The surface this binder covers is a mostly helical face of its target, a broad greasy strip edged with acidic residues. The target is a putative invertase inhibitor from the plant Telopea speciosissima; inhibitors of this family restrain enzymes that split sucrose. Every structure here, and every verdict on binding, comes from computation; nothing has been tested at the bench.

Target sequence: MELIIENATKIGSRIKELWTDKKYGRDAKHVLQVCDEVYSNAVVDTIQAIDEFKSKDYFVASTLVDSVQTDATTCEDEFEEAGLKSPLTIEDNYFYQLTSIAITITEIVL

Starting binder, 67 residues: MSALFRAPRRIPPLDPETFQRFFEAIVRELLGDDDDDDDVSGADVDRLEAIGFPLWYRRMERAALAA

The two are predicted to dock like this:
């Protein structure tokens, strides 16, 4: 089961739809590109975190999950810094809540 | 602070039933093996959830307050 990966992938698809929407100007599309990159990295890092959990390298896995959670905050931060209303706040918040579950699990097992 | 931390009221926290489903799914993926029912049983998931839900909830509350 890859609930976090599925969520990040759906956000990536949402970003691609927004990217083609002509109502978003140059600054918004720049932020969307950053968001697409961070969620693409989140998928890769989550796959590696799962492998590290299976190898029982819980400290390394914890570091990767922390990095994955930062991706949601990075996307929202970039919109805020650009002075733009984020179109992804709902998705970024749910992803943050999901990754917080994984972080909580690492707190229990470490 | 990100917009997630600054405006948590606009995004409701997971309801308890949804949390339980997500918690179990994530526990099984992260801590379970494909062939090892002995490592993560339903009773083990319940025990971990009882510990984990208060920690997760406190984390969400602190994120909201820091916003």
């Amino acid at each position: 089961m890859e609930l976090i990966i599925e969520n990040a992938t759906k956000i990536g698809s949402r970003i691609k739809e927004l990217w083609t929407d002509k109502k978003y100007g140059r600054d918004a599309k720049h932020v969307l590109q950053v968001c697409d990159e961070v969620y693409s990295n989140a998928v890769v890092d989550t796959i590696q975190a799962i492998d590290e959990f299976k190898s029982k390298d819980y400290f390394v896995a914890s570091t990767l999950v922390d990095s994955v959670q930062t991706d949601a905050t990075t996307c929202e931060d970039e919109f805020e810094e650009a002075g733009l209303k984020s179109p992804l706040t709902i998705e970024d918040n749910y992803f943050y809540q999901l990754t917080s579950i994984a972080i909580t699990i690492t707190e229990i097992v470490l | 602070m990100s917009a997630l931390f600054r405006a948590p009221r606009r995004i409701p926290p997971l309801d308890p039933e949804t949390f339980q489903r997500f918690f179990e799914a994530i526990v099984r993926e992260l801590l379970g093996d494909d062939d090892d029912d002995d490592d993560v049983s339903g009773a083990d998931v319940d025990r971990l959830e009882a510990i984990g839900f208060p920690l997760w909830y406190r984390r969400m509350e602190r994120a909201a307050l820091a916003a």

The binder has three helices. Helix 2 and helix 3 lie along the target's C-terminal helix, where I101 and I105 sit. Helix 1 and the loop after it face the target's 72–97 stretch. The starting design is the first incumbent, and each round's mutations are made on the incumbent of the moment.

Problem: F19 and F23 both sit on helix 2, facing the target. What happens with F19H/F23M?

Solution: The pair is expected to reduce affinity greatly, so the incumbent stays. F19 rests against the target's I101, and F23 against I101 and I105. The variant has no reliably predicted placement, so its new contacts are unknown. Perhaps polar histidine suits greasy I101 poorly, but the round cannot separate the two mutations.

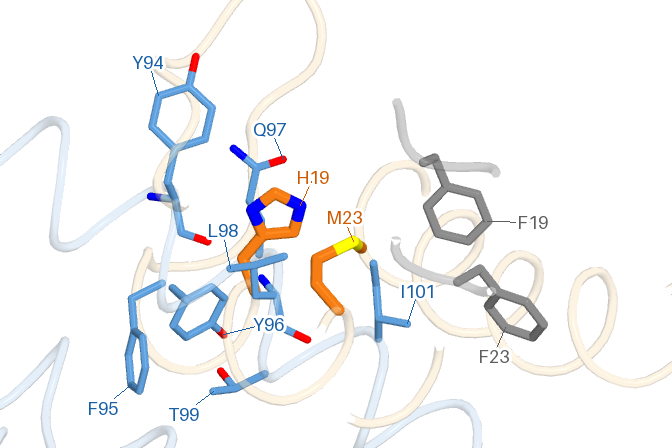
Binder mutations F19H and F23M near target residues Y94, Q97, L98 and I101, with the old side chains gray, the new ones orange and the target's residues blue. In every panel, a dashed line is a polar contact in that particular model; the text counts only contacts that most of the models share.

Problem: L4 and F5 lie on helix 1, V45 on helix 3. Does L4I/F5E/V45I change the prediction?

Solution: Hardly: predicted binding is about level, and the incumbent is kept. L4 loses its contact with the target's E76 on becoming isoleucine. Positions 5 and 45 have no steady target contact before or after, which probably explains why even a new charge at 5 matters little here.

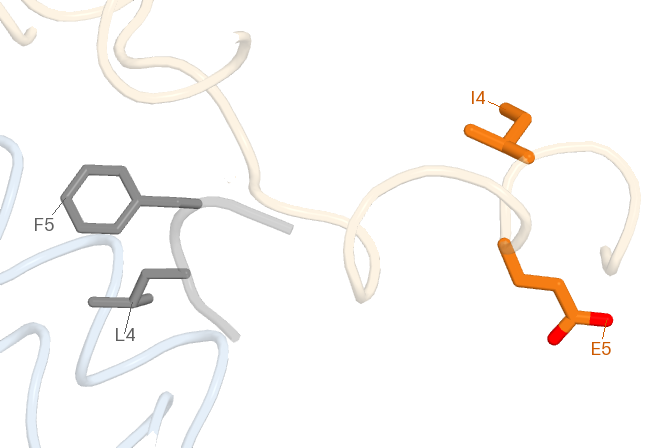
Binder mutations L4I and F5E, with no target residue close enough to be drawn.

Problem: M1 is at the binder's start, while A25 and E29 are on helix 2. How does M1P/A25T/E29G fare?

Solution: This triple is strongly disfavored by the calculation, and the incumbent stands. Only E29 had steady contacts: its side chain hydrogen-bonds to the backbone of the target's M1 and E2 and touches I50, despite lying near E2's like charge. Glycine has no side chain to do any of this, a likely part of the loss, though the variant has no dependable pose and the mutations came together.

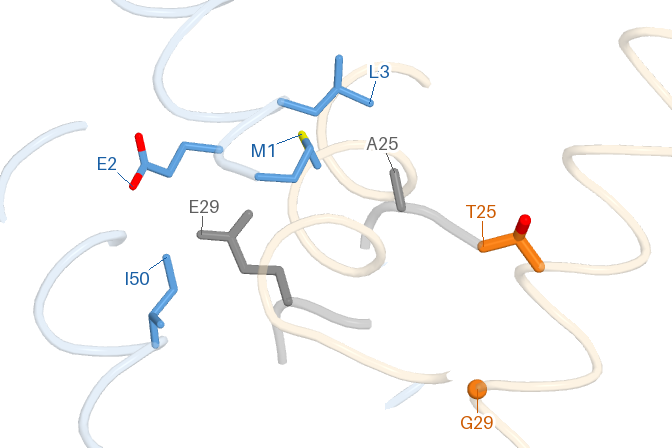
Binder mutations A25T and E29G beside target residues M1, E2, L3 and I50.

Problem: E29 comes up again, now with its neighbor L30. Could E29K/L30A work, given the acidic E2 nearby?

Solution: The modelled interaction gets much weaker, so the incumbent remains. The mutations replace the glutamate that hydrogen-bonds to the M1 and E2 backbone, and shrink a leucine that fills space against F53 and A102. Lost greasy contact from the smaller alanine may contribute, but no trustworthy pose shows what replaced it, and the shares cannot be divided.

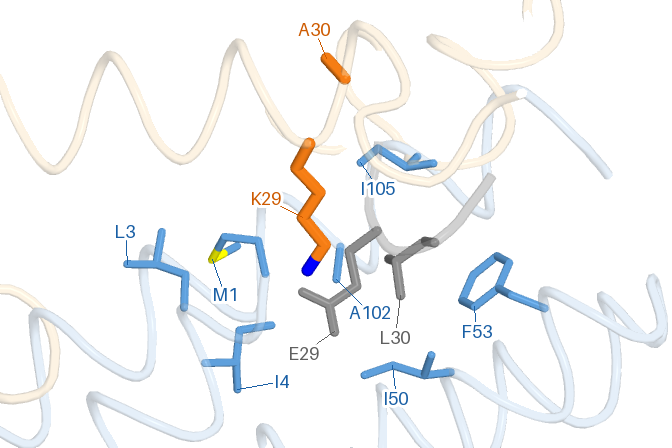
Binder mutations E29K and L30A near target residues M1, I50, F53 and A102.

Problem: D39 belongs to the acidic loop between helices 2 and 3. Does reversing its charge with D39K matter?

Solution: The prediction is essentially unchanged, and the incumbent holds. Neither aspartate nor lysine makes a steady target contact, so the charge probably has little to act on. Elsewhere, W56 no longer touches Q97, with no evident cost.

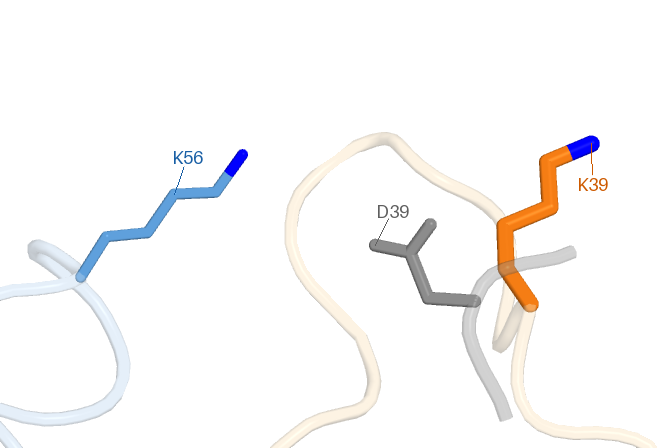
Binder mutation D39K, with target residue K56 drawn.

Problem: L4 and P8 are on helix 1, L31 near the end of helix 2. What does L4M/P8L/L31F do?

Solution: It is predicted to strengthen binding, and becomes the new incumbent. L4 touched only E76; M4 reaches A72, T73, E76, D92, N93 and Y96. L8 meets Y96, where P8 met nothing. F31 keeps F53 and V109 but gives up I105. The binder's M1 and A3 also gain backbone hydrogen bonds, to D77 and E80. The wider greasy contact of helix 1 plausibly helps, though no single mutation can claim the gain.

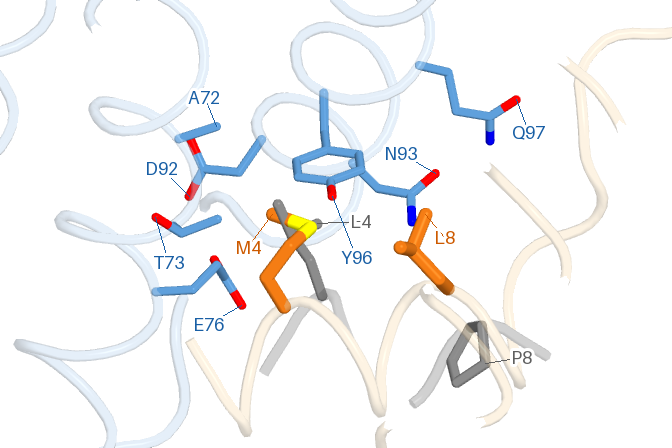
Binder mutations L4M and P8L near target residues A72, T73, E76, N93 and Y96.

Problem: F19 is back, paired with R59 on helix 3. Is F19D/R59H tolerated?

Solution: It is expected to be a far weaker binder, and the incumbent stays. F19 covers I101; R59 touches S100 and forms a salt bridge with E107. Aspartate would bring charge to a greasy contact, a plausible source of trouble. With no dependable pose, neither mutation's share is known.

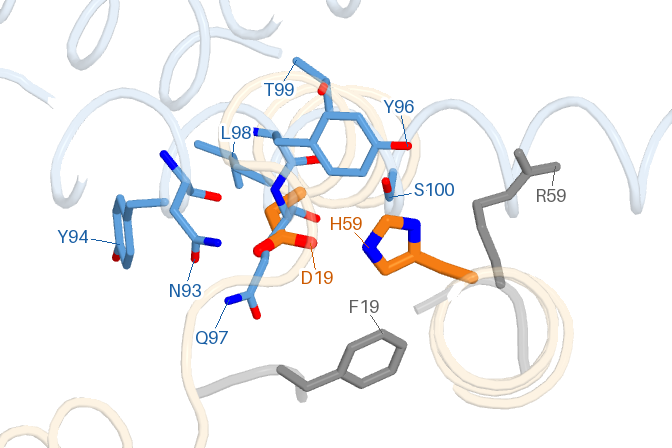
Binder mutations F19D and R59H among target residues Y94, Y96, Q97, L98 and S100.

Problem: I26 sits mid-helix 2, and M1 at the chain's start. What comes of M1S/I26M?

Solution: The calculation favors the pair, which is carried forward as the incumbent. S1 still hydrogen-bonds to D77. At 26, isoleucine touched the target's M1, I101 and I105; methionine touches I4, I101, A102 and I105. L30 also gains I50. Methionine's longer, flexible side chain may suit this greasy patch, but the two changes were made together.

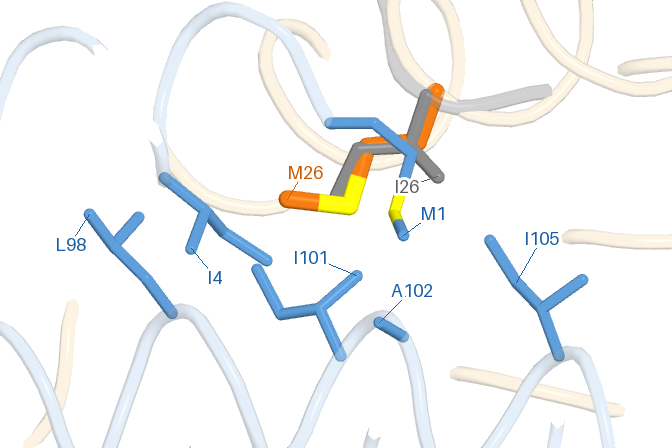
Binder mutation I26M beside target residues M1, I4, I101, A102 and I105.

Problem: L48 and M60 are both on helix 3. Does L48W/M60Q improve on them?

Solution: No real change is predicted, so the incumbent is retained. W48 settles against I108 and V109, where L48 had only a marginal touch on I108. Q60 trades contacts with Y96, Q97 and S100 for a hydrogen bond to S100. F31 gains Y58 while F22 loses Y94. These gains and losses may roughly cancel.

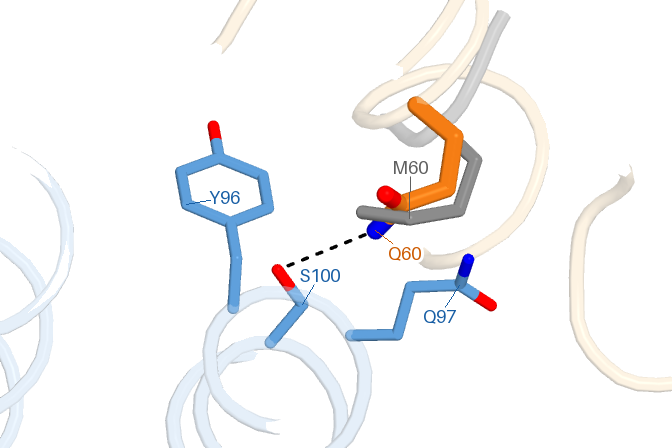
Binder mutation M60Q near target residues Y96, Q97 and S100.

Problem: G42 is on helix 3, facing away from the target's steady contacts. Can G42D have any effect?

Solution: It is predicted to strengthen binding, and is the new incumbent. Yet residue 42 has no steady target contact in either form. The one listed gain is distant, a backbone hydrogen bond from G32 to K54. The contacts do not really explain the result.

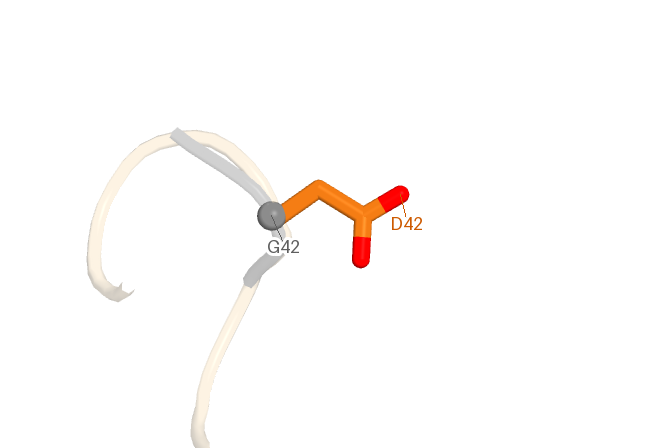
Binder mutation G42D, with no target residue close enough to be drawn.

Problem: I11 is in the loop after helix 1, V27 on helix 2. How does I11Q/V27L compare?

Solution: The modelled interaction gets weaker, and the incumbent stays. Q11 keeps N93 but loses I90, as a polar side chain might beside a greasy one. L27 still touches I105. P12 loses its backbone hydrogen bond to Q97, L14 its contact with Q97, and F22 its contact with Y94. Which mutation is to blame stays open.

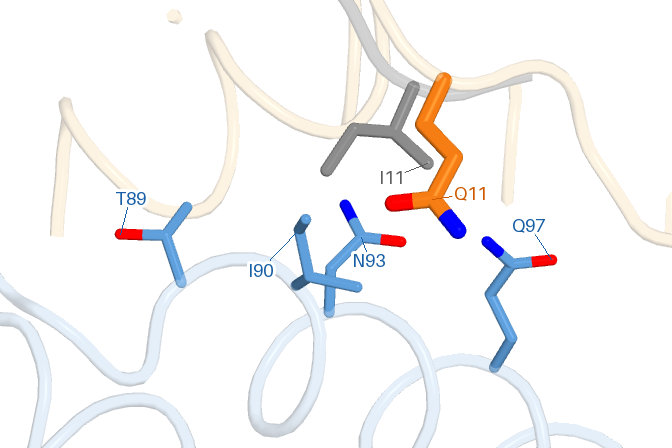
Binder mutation I11Q near target residues T89, I90, N93 and Q97.

Problem: A3 and M4 are on helix 1, P12 in the loop. What does A3S/M4L/P12H cost or gain?

Solution: It costs a great deal: affinity is expected to fall sharply, and the incumbent remains. S3 keeps E80 but loses E76. L4 retains only T73 and Y96 of M4's six partners, and H12 loses P12's backbone hydrogen bond to Q97. D34's salt bridge with K54 goes too. The shrunken contact of helix 1 is a likely factor, not a proven one.

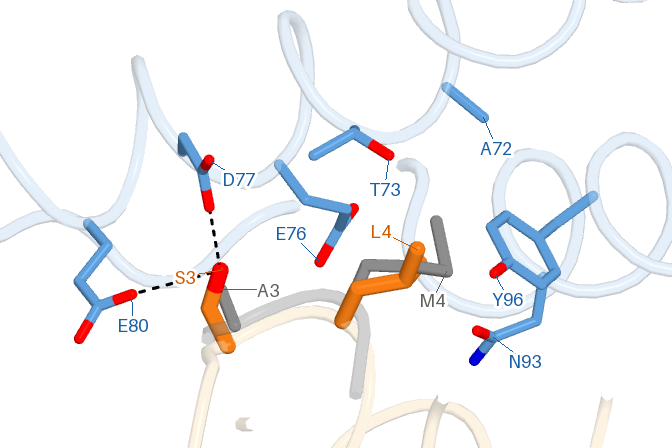
Binder mutations A3S and M4L among target residues A72, T73, E76, E80 and Y96.

Problem: V27L returns, this time beside R10E on helix 1. Does the new partner alter the picture?

Solution: The pair is disfavored by the calculation, and the incumbent stands. Residue 10 has no steady target contact either way. L27 has only a faint contact with I105, and M26, L30 and F31 all lose that residue. Leucine's extra bulk may disturb the fit there, although R10E is not cleared.

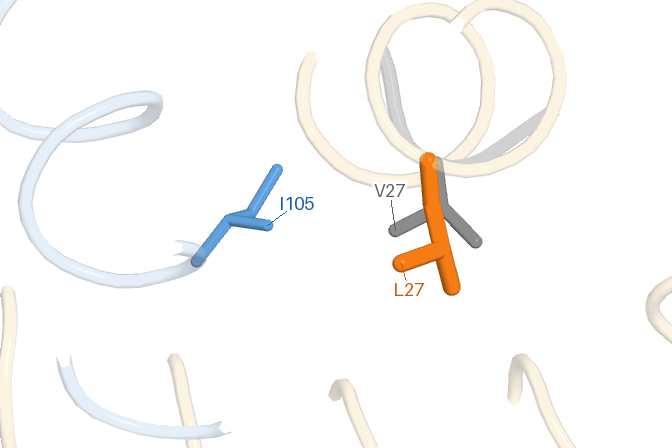
Binder mutation V27L beside target residue I105.

Problem: A3, F19 and W56 sit on three different helices. Can A3K/F19H/W56V hold the interface together?

Solution: The triple is predicted to weaken binding severely, so the incumbent is kept. A3 touches E76 and E80, F19 covers I101, and W56 hydrogen-bonds to the backbone of Q97 while touching S100, I101 and T104. Valine is smaller and cannot make tryptophan's side-chain hydrogen bond, one probable loss among three changes. No reliable pose shows the rest.

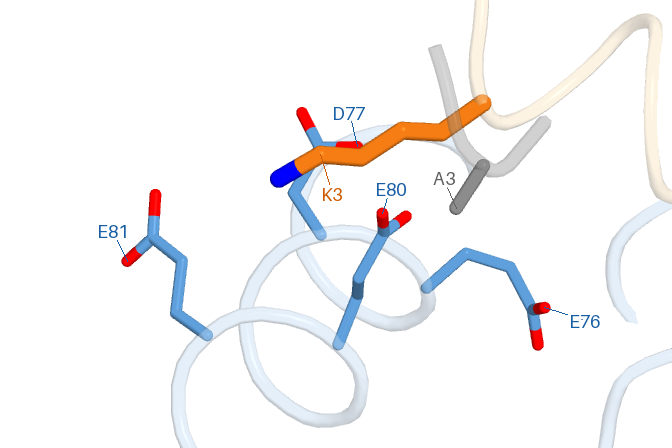
Binder mutation A3K near target residues E76, D77, E80 and E81.

Problem: F5 is on helix 1, F31 on helix 2. Is anything altered by F5Y/F31L?

Solution: Overall, the prediction barely moves, and the incumbent stays. Y5 keeps the contact with Y96, as another aromatic plausibly would. L31 swaps F53 and I105 for Y58 while keeping V109. M26 and L30 lose I105, without a clear penalty.

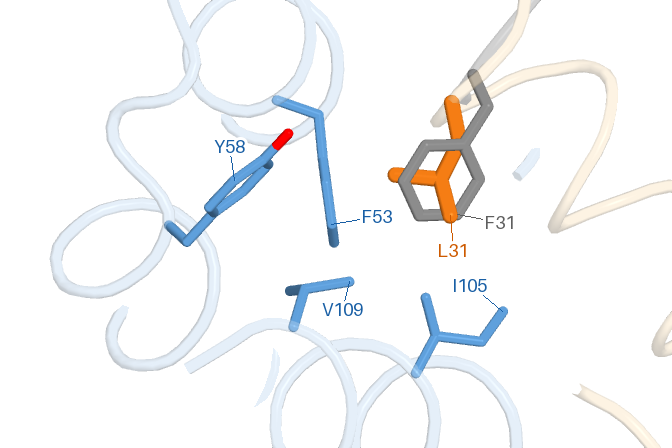
Binder mutation F31L near target residues F53, Y58, I105 and V109.

Problem: What if F5 loses its side chain while I11 turns polar, as F5G/I11Q?

Solution: The two designs come out about equal, so the incumbent is unchanged. G5 no longer touches Y96. Q11 keeps I90 and N93 and adds a hydrogen bond to N93. A7 gains a backbone hydrogen bond to N93, while P12 loses its own to Q97. New polar contacts may offset the lost aromatic one.

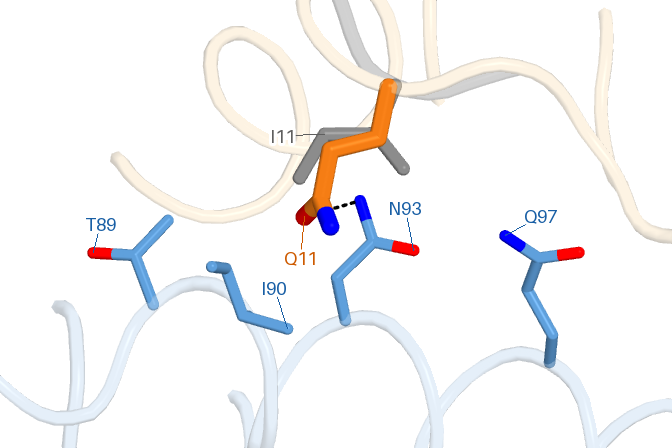
Binder mutation I11Q beside target residues T89, I90, N93 and Q97.

Problem: R6 is on helix 1, close to the acidic E80. Will R6K do the same job?

Solution: It seems so: predicted binding is about the same, and the incumbent stays. Both side chains form a salt bridge with E80, consistent with their shared positive charge.

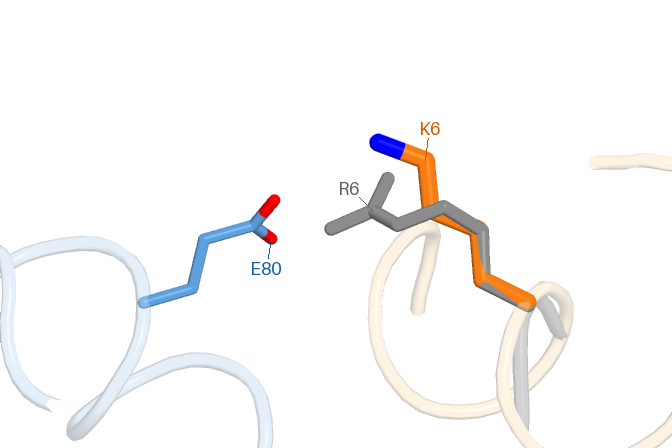
Binder mutation R6K facing target residue E80.

The overall best is the design carrying L4M/P8L/L31F, M1S/I26M and G42D, which is expected to be a far stronger binder than the start.

Best design: SSAMFRALRRIPPLDPETFQRFFEAMVRELFGDDDDDDDVSDADVDRLEAIGFPLWYRRMERAALAA

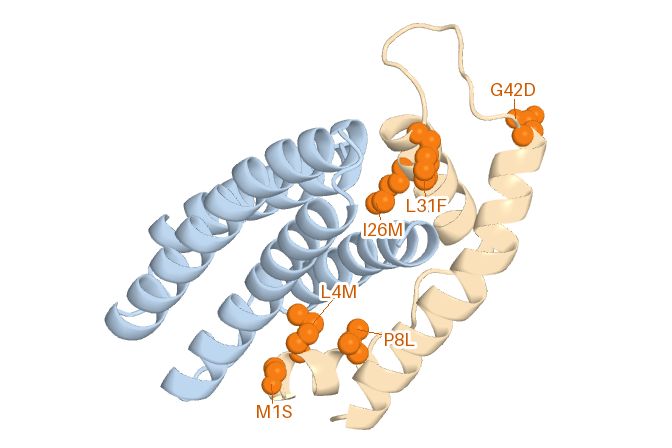
The whole complex, with the target pale blue, the binder pale orange, and the side chains that differ from the start shown as orange spheres.

What does this target want from a binder? The predictions favor a greasy core on helix 2, set against the target's I101 and I105. F19 looks like a position to keep aromatic: histidine and aspartate appeared only in much weaker designs, though always with other mutations. Methionine at 26 belongs to a favored pair, while both rounds with V27L were worse, so valine is the safer choice there. E29 deserves the same caution, since glycine and lysine both came with large losses. On helix 3, W56 and R59 link to Q97 and E107, and the rounds that changed them fared badly, again in company.

Helix 1 favors a long, flexible methionine at 4, reaching from A72 to Y96, and a positive charge at 6 to pair with E80, where arginine and lysine serve equally. Other positions are forgiving: 5 accepts varied side chains, 11 can be glutamine in one setting, 60 tolerates glutamine alongside L48W, and 31 takes leucine or phenylalanine without clear preference. The things to avoid are polar or charged replacements at F19, and trimming several contacting side chains at once. G42D is a reminder that a useful mutation can lie outside the contacts, for reasons they do not reveal.